Fitting a helical minibinder to a B30.2/SPRY domain

A surface that mixes greasy side chains with charged ones poses an awkward chemical problem. A binder has to cover the greasy parts while leaving each nearby charge with either water or a polar partner. This site, on a B30.2/SPRY domain-containing protein from the fish group Otophysi, is such a surface, with aromatic rings on its strands and many polar and charged residues in its loops.

The target sequence is: KLLAELILSPKYSHQLTLDLNTVNKSLLLSESNRVITYTGTDQSYPDHPDRFDVYRQVLCRESVCGRCYWEVQWSGNIGVFISVSYKSISRKGGDECLFGRNDQSWSFFCTPSRYSFIHNNIETRLPVKHISSRIGVFVDHSAGTLSFYSVSDTMSLIYTFQTTFTQPLYPGFNIHKGSSVKLC

The starting binder, 64 residues long, is: MKKTPKEQLEELLEELEEYEEENPDDEEVSSLVPFFRKMLKEDDEDDKKQNIDVMRALLKSLRQ

The predicted pose of the binder on its target:
Amino acid sequence: KLLAELILSPKYSHQLTLDLNTVNKSLLLSESNRVITYTGTDQSYPDHPDRFDVYRQVLCRESVCGRCYWEVQWSGNIGVFISVSYKSISRKGGDECLFGRNDQSWSFFCTPSRYSFIHNNIETRLPVKHISSRIGVFVDHSAGTLSFYSVSDTMSLIYTFQTTFTQPLYPGFNIHKGSSVKLC
Amino acid sequence: MKKTPKEQLEELLEELEEYEEENPDDEEVSSLVPFFRKMLKEDDEDDKKQNIDVMRALLKSLRQ
Repeated sequence: KLLAELILSPKYSHQLTLDLNTVNKSLLLSESNRVITYTGTDQSYPDHPDRFDVYRQVLCRESVCGRCYWEVQWSGNIGVFISVSYKSISRKGGDECLFGRNDQSWSFFCTPSRYSFIHNNIETRLPVKHISSRIGVFVDHSAGTLSFYSVSDTMSLIYTFQTTFTQPLYPGFNIHKGSSVKLC
Repeated sequence: MKKTPKEQLEELLEELEEYEEENPDDEEVSSLVPFFRKMLKEDDEDDKKQNIDVMRALLKSLRQ
């Protein structure tokens, strides 16, 4: 039985938007809060306690619970971080606010030729059969499952991480100069 | 003593350049070395800080 068939069904499709209240001031939200890009110019976002003040990060407005699947289109020669996080993650400081560098967050790093996974500041190089600018993410919250897929004309599992999730998870992104992310 | 973002990037760039020397066929790395060199020269300290984590992740992905 193919997992791809299950997670592509309407039951597991999930529509997400980027949360204007969490976005770092150097990032621009566009296309109905589905696209985030680095502009090099600080945006005029109101002060908000949930805003990432230090790093170029954003969370989605919606949590992903139960069994959820979504896809992300990314670009940029440096790469991007495609993440899930508890909302309790710090918004200031060093590693405690960086996706993947603490026990509050899990991050998938992708470049034009490489994939890796980062959690609790432990980095794992992942095997690559096909690089794609489109990444699928699947969460089964009750089972503690987090999976990443390379999506092109076919769907290929890259990695599955097993853990126990104790809080609602929010998709998130860390991006850099020349990079962008689109929620599909 | 706490290293500055510039000092941290200098160390990371040196590691990347060593990798490039050992792996001349790696076109991704070869395209990124000039980019990070330019960033080290031109970007302010806040921009340099933002790139430390991505360079760390990149280097780790190359050497595991």

Every structure and binding outcome described here is computed rather than measured. A script picks the changes, and each mutant is built on and compared with the best design so far, called the current lead.

Against the target, the D46A mutant is predicted to perform far worse than the starting design. Binder D46, in helix 3, has no steady target contact, and the alanine only grazes target V54 and R56. Nearby, binder Q50 trades its hold on the target's V54 backbone and Y55 for a hydrogen bond to N174. These mixed shifts do not explain so large a loss.

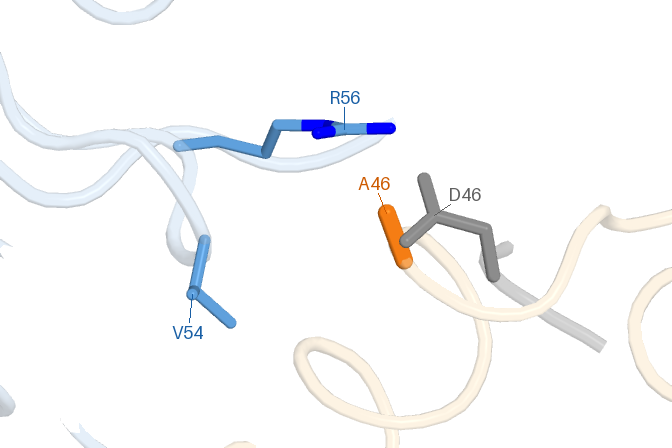
D46A beside target V54 and R56, with the old side chain in gray, the new one in orange and target residues in blue. The close-ups each come from a single predicted structure, whose polar contacts are dashed; the text goes by what most predictions agree on, which may be fewer bonds.

Next comes S61Q, whose predicted binding is stronger than that of the current lead. Binder S61, in helix 3, makes only a backbone hydrogen bond to target R125. Glutamine keeps it, rests against target F109, R114 and S116, and hydrogen bonds to S116. Its extra length probably bridges a gap that serine cannot. S61Q is carried forward.

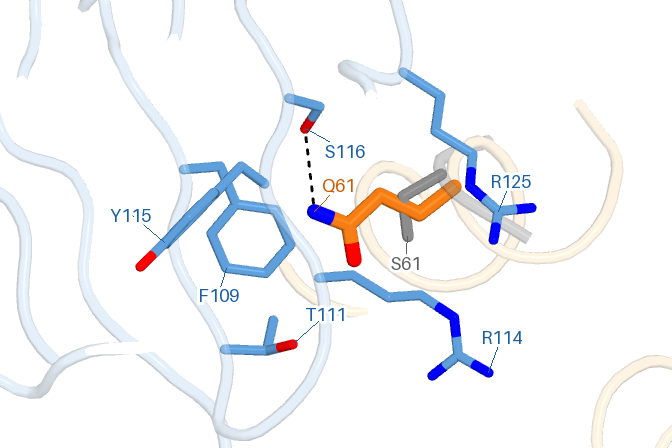
S61Q with target F109, T111, R114, Y115, S116 and R125.

With Y19F, binding would probably be badly compromised. Binder Y19, in helix 1, just brushes target R114, and phenylalanine makes no steady contact. The binder shifts, loosening the grip of helix 2 on target N77, P112 and S113. The missing hydroxyl may help position the binder, though its own contact hardly accounts for the drop.

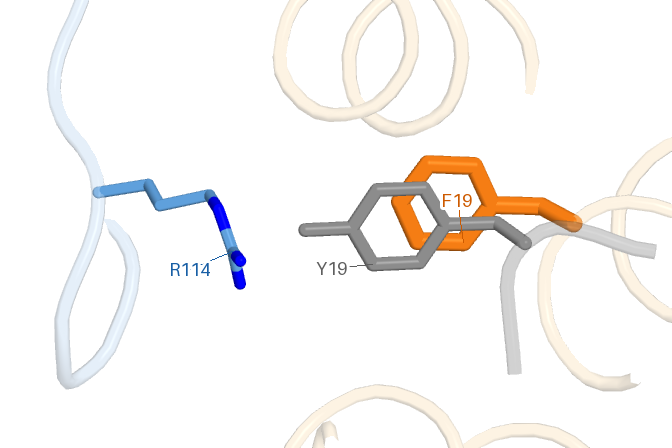
Y19F near target R114.

Predicted binding falls sharply with E28K. Binder E28, in helix 2, hydrogen bonds to target T111 and S113 and forms a salt bridge with R114. With lysine, the binder cannot be placed reliably on the target. A likely reason is that lysine cannot accept hydrogen bonds as the carboxylate does, and brings a positive charge toward the arginine.

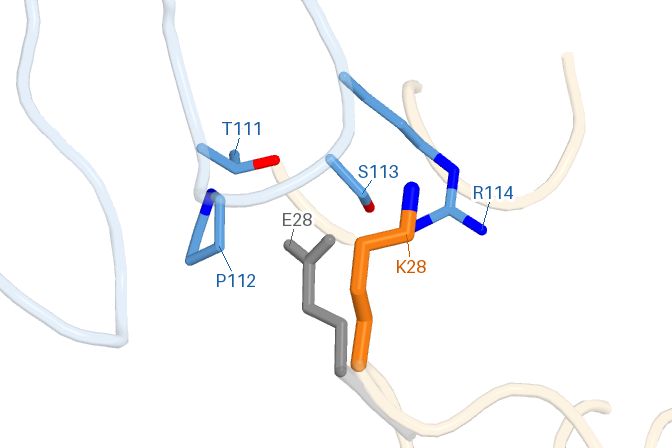
E28K laid onto the earlier design's pose, with target T111, P112, S113 and R114.

The expected effect of D47Y on affinity is strongly detrimental. Binder D47, in helix 3, pairs with the positive charge of target R56, and the mutant has no dependable bound arrangement. Tyrosine removes the negative charge and adds a bulky ring, either of which could be responsible.

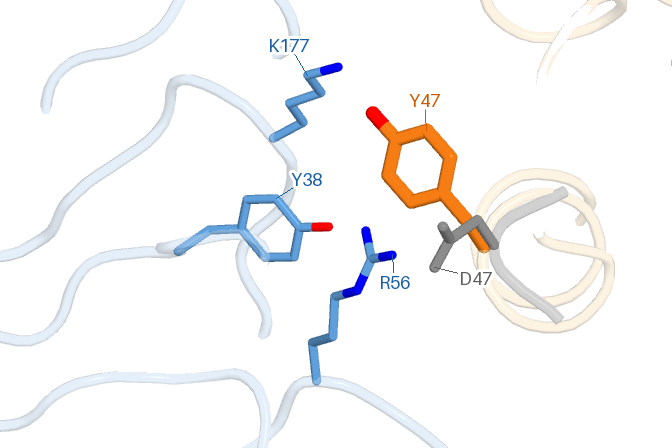
D47Y laid onto the earlier design's pose, with target Y38, R56 and K177.

The mutant combining E28Y and L62F is predicted to perform better than the current lead. At binder position 28, tyrosine gives up glutamate's hydrogen bonds and salt bridge, but lies against target N77, T111, P112 and S113 and hydrogen bonds to the N77 backbone. In helix 3, binder L62 rests on target R114, whereas F62 only skims R114 and R125.

Elsewhere, binder S31 and Q61 gain hydrogen bonds to target N77 and T111 respectively, and binder L58 meets target F109, while binder D26 loses its salt bridge to target R114. Broader packing across the loops may outweigh the lost charge pairs, but this mutant cannot separate the two changes. Both are carried forward.

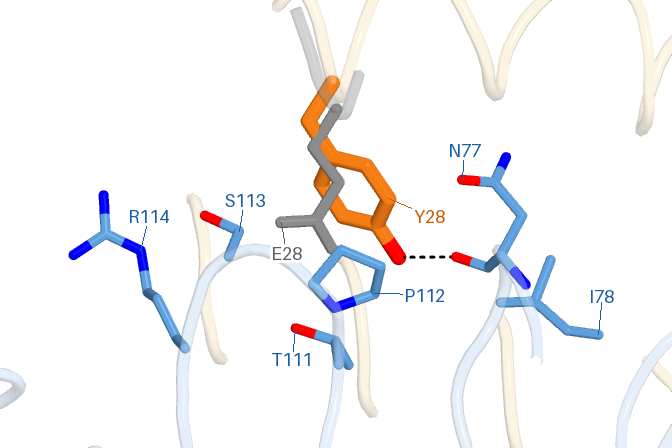
E28Y with target N77, I78, T111, P112, S113 and R114.

For D53A, modelled binding is stronger than that of the current lead. Binder D53, in helix 3, touches target L98 and forms a salt bridge with R101. Alanine keeps only the leucine contact. Binder D46 and D47 pick up contacts with target V54 and Y38, while binder D43 parts from target K177. Perhaps stripping water from a carboxylate beside a leucine costs more than the salt bridge repays. D53A joins the lead.

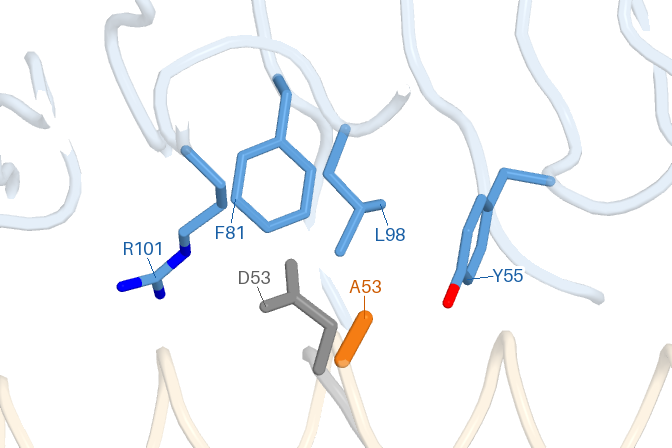
D53A with target Y55, F81, L98 and R101.

Making N51D and K60T together would probably leave binding about the same. Both lie in binder helix 3. Aspartate keeps asparagine's hydrogen bond to target H176 but not its packing, while threonine keeps lysine's contact with target E123 and adds a hydrogen bond. Each retains its partner, which may explain the tie, although opposing effects could also cancel. Neither change is kept.

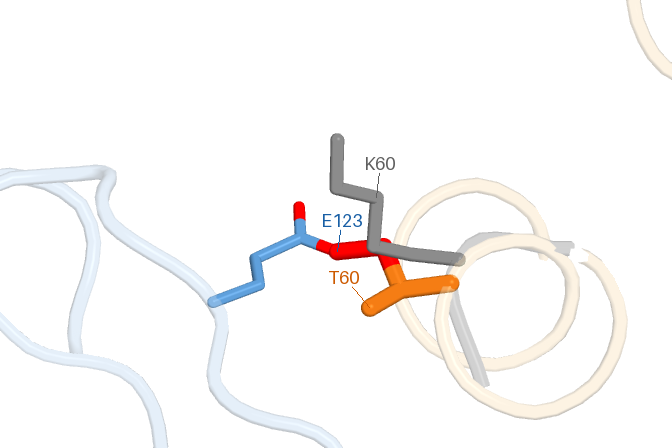
K60T beside target E123.

Computed binding drops steeply with K60E and F62G. In helix 3, binder K60 leans on target E123, and binder F62 lightly touches target R114 and R125. No trustworthy complex emerges for the mutant. Glutamate could repel E123, and glycine could fray the end of the helix, so the blame cannot be assigned to either alone.

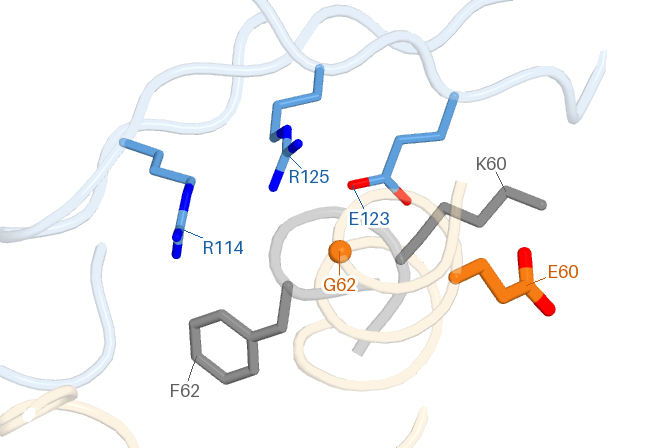
K60E and F62G laid onto the earlier design's pose, with target R114, E123 and R125.

The predicted effect of F36M with A57G on affinity is very harmful. Binder F36, in helix 2, sits against target I78, and binder A57, in helix 3, tucks against target F81 and F109. The mutant's position on the target is uncertain. Methionine replaces a rigid ring with a flexible chain, while glycine removes a methyl group and tends to destabilize helices. Either could weaken the hydrophobic fit.

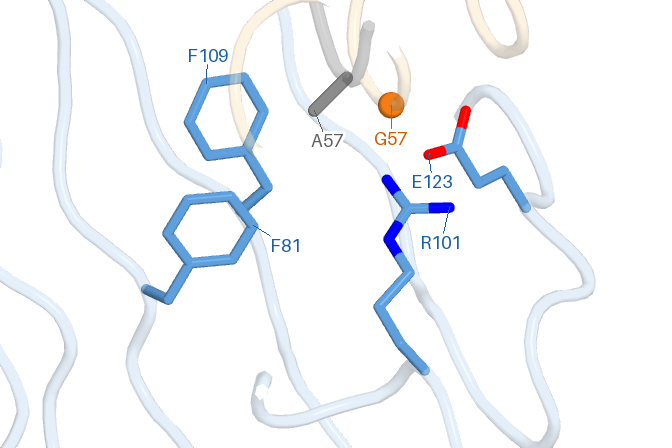
A57G with target F81, R101, F109 and E123.

Against the target, the mutant with Q8K and Y28E is expected to perform far worse than the current lead. Binder position 8, in helix 1, has no steady target contact in either form. Restoring glutamate at 28 recovers its bonds to target T111, S113 and R114, but sacrifices the ring's packing and its bond to the N77 backbone. This suggests that tyrosine suits these loops better, though an effect of Q8K on the binder's fold cannot be excluded.

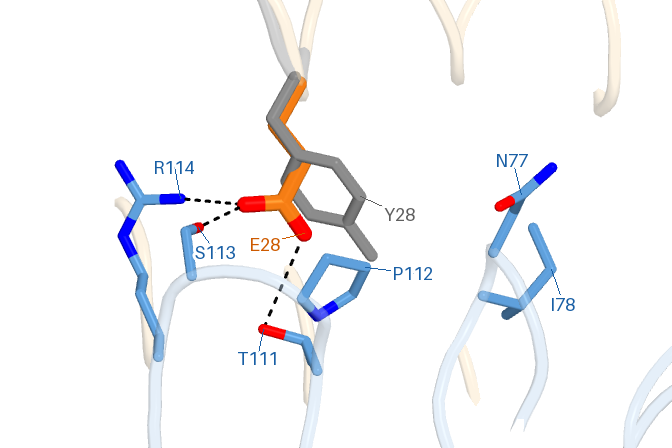
Y28E with target N77, I78, T111, P112, S113 and R114.

Next is K2P with F35I, whose predicted binding is on par with that of the current lead. Binder position 2 lies in a loop and makes no lasting target contact. In helix 2, binder F35 touches target I78 and H176, while isoleucine reaches only I78. A smaller hydrophobic group seems adequate here, even with some neighboring contacts lost. The lead stays as it is.

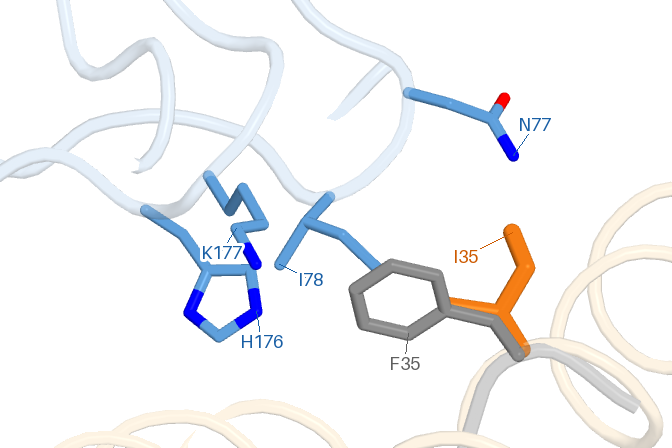
F35I with target N77, I78, H176 and K177.

With L58T, binding would probably be severely weakened. Binder L58, in helix 3, presses against target F109, which the shorter threonine scarcely reaches. Contacts from binder F36 to target I78 and from binder Q50 to the target's I175 backbone also disappear. The aromatic ring seems to need a nonpolar partner with leucine's reach, and threonine is a poorer helix former too.

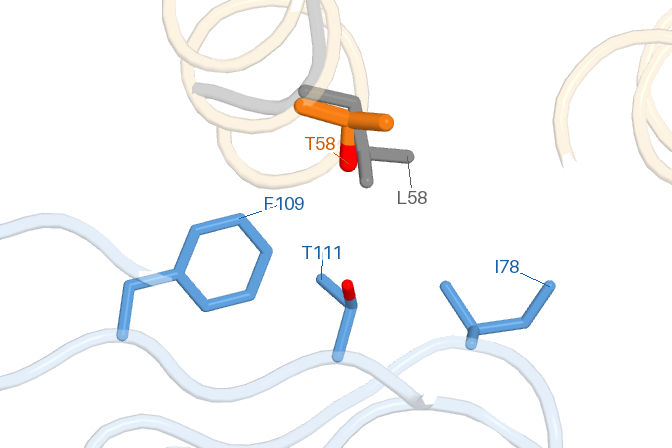
L58T with target I78, F109 and T111.

Modelled binding shows a large decrease with F36Y. Binder F36 nestles against target I78, whereas tyrosine hydrogen bonds to target H176 instead. Along the same helix, binder Y28 loses its hold on target N77 and S113 and bonds to the I78 backbone. The added hydroxyl appears to draw helix 2 out of a better fit, at a cost its new hydrogen bond does not cover.

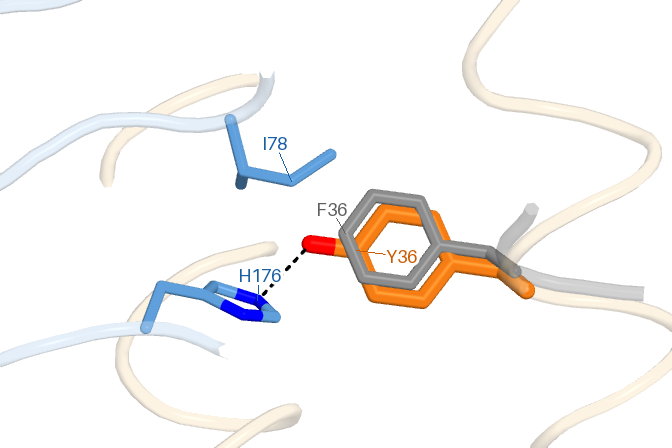
F36Y with target I78 and H176.

The expected effect of Q50H with A57K on affinity is severely detrimental. Binder Q50, in helix 3, hydrogen bonds to target N174 and to the backbone of target R56 and I175. The mutant finds no convincing placement. Histidine may be unable to reproduce that network, and lysine puts a long, charged chain where binder A57 meets target F81 and F109. Either might be enough.

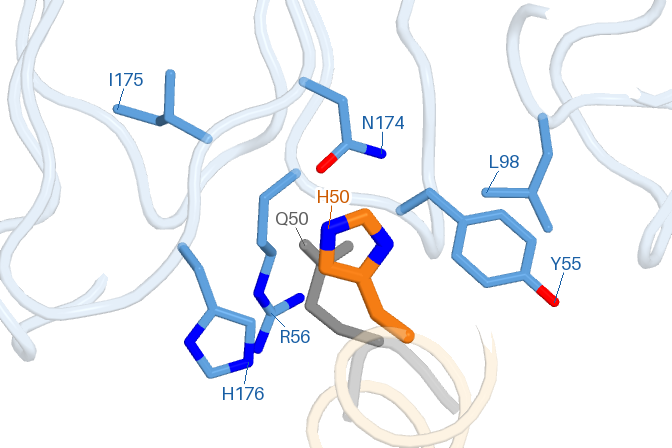
Q50H laid onto the earlier design's pose, with target Y55, R56, L98, N174, I175 and H176.

The mutant with M1G and N51D is predicted to perform on a par with the current lead. The binder's first residue has no steady target contact either way. Binder D51 again holds the hydrogen bond to target H176, while helix 2 loses some contact with target N77 and gains some with K177. This second tie suggests that position 51 tolerates an acid as well as an amide. Neither change is adopted.

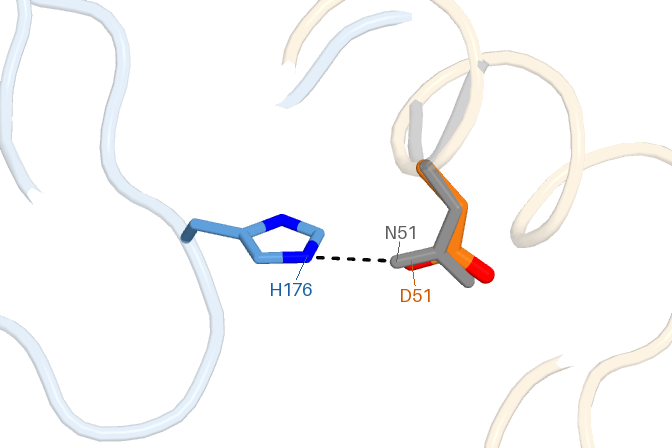
N51D beside target H176.

For L32G, computed binding is far weaker than that of the current lead. Binder L32, in helix 2, makes only glancing contact with target N77 and I78, yet without it no reliable complex is predicted. Those contacts do little to explain the result. Glycine more plausibly loosens the helix or leaves a hole in the binder's own core.

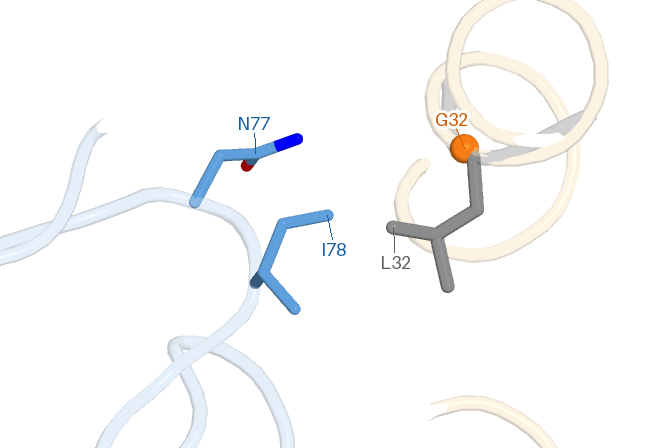
L32G laid onto the earlier design's pose, with target N77 and I78.

Predicted binding decreases greatly with Y28W and Q61K. Binder Y28 spans the target loops around N77 and P112, while binder Q61 lies against target F109 and R114 and hydrogen bonds to T111 and S116. How the mutant would sit is unresolved. Tryptophan is larger and lacks tyrosine's hydroxyl, and lysine brings a positive charge near target R114 and R125. Either change, or both, could spoil the fit.

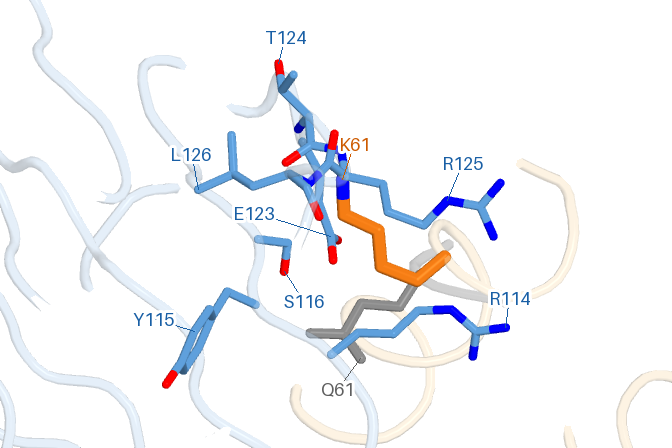
Q61K laid onto the earlier design's pose, with target residues including R114, S116, E123 and R125.

The best design overall carries E28Y, D53A, S61Q and L62F, and is predicted to bind far better than the starting design, with a confidently modelled interface. Its sequence is: MKKTPKEQLEELLEELEEYEEENPDDEYVSSLVPFFRKMLKEDDEDDKKQNIAVMRALLKQFRQ

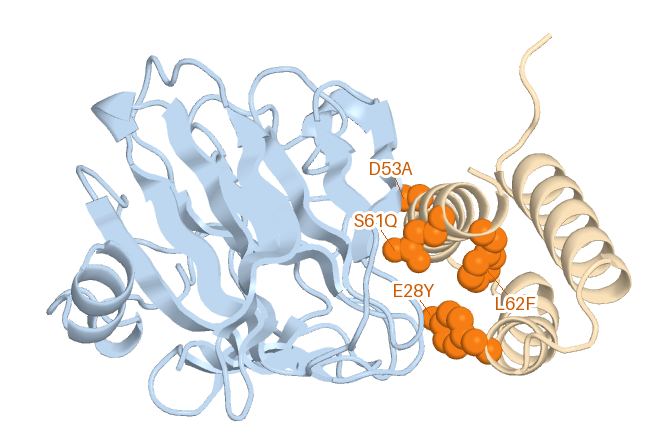
The whole final complex, with the target in pale blue, the binder in pale orange and side chains that differ from the start as orange spheres.

For this target, the predictions favor a binder whose helix 3 offers a compact nonpolar center: alanine at 53 against target L98, alanine at 57 against target F81 and F109, and leucine at 58 against F109. Polar groups flank that center. An aspartate at binder position 47 meets target R56, a glutamine at 50 reaches target N174 and nearby backbone, and a glutamine at 61 reaches target T111 and S116. On helix 2, they favor tyrosine at 28 across the target's loops and phenylalanine at 36 against target I78. The evidence for binder positions 50 and 57, and for tyrosine at 28, comes from paired changes, as does the apparent tolerance at 35 and 51.

The predictions disfavor lysine at binder position 28, tyrosine at 47, and hydroxyl-bearing replacements at 36 and 58. Every mutant that puts glycine in a helix also fares badly, as do those containing lysine at 57 or 61. Binder Y19, L32 and D46 are best kept, since replacing each brings a large predicted loss despite little direct contact with the target when tested.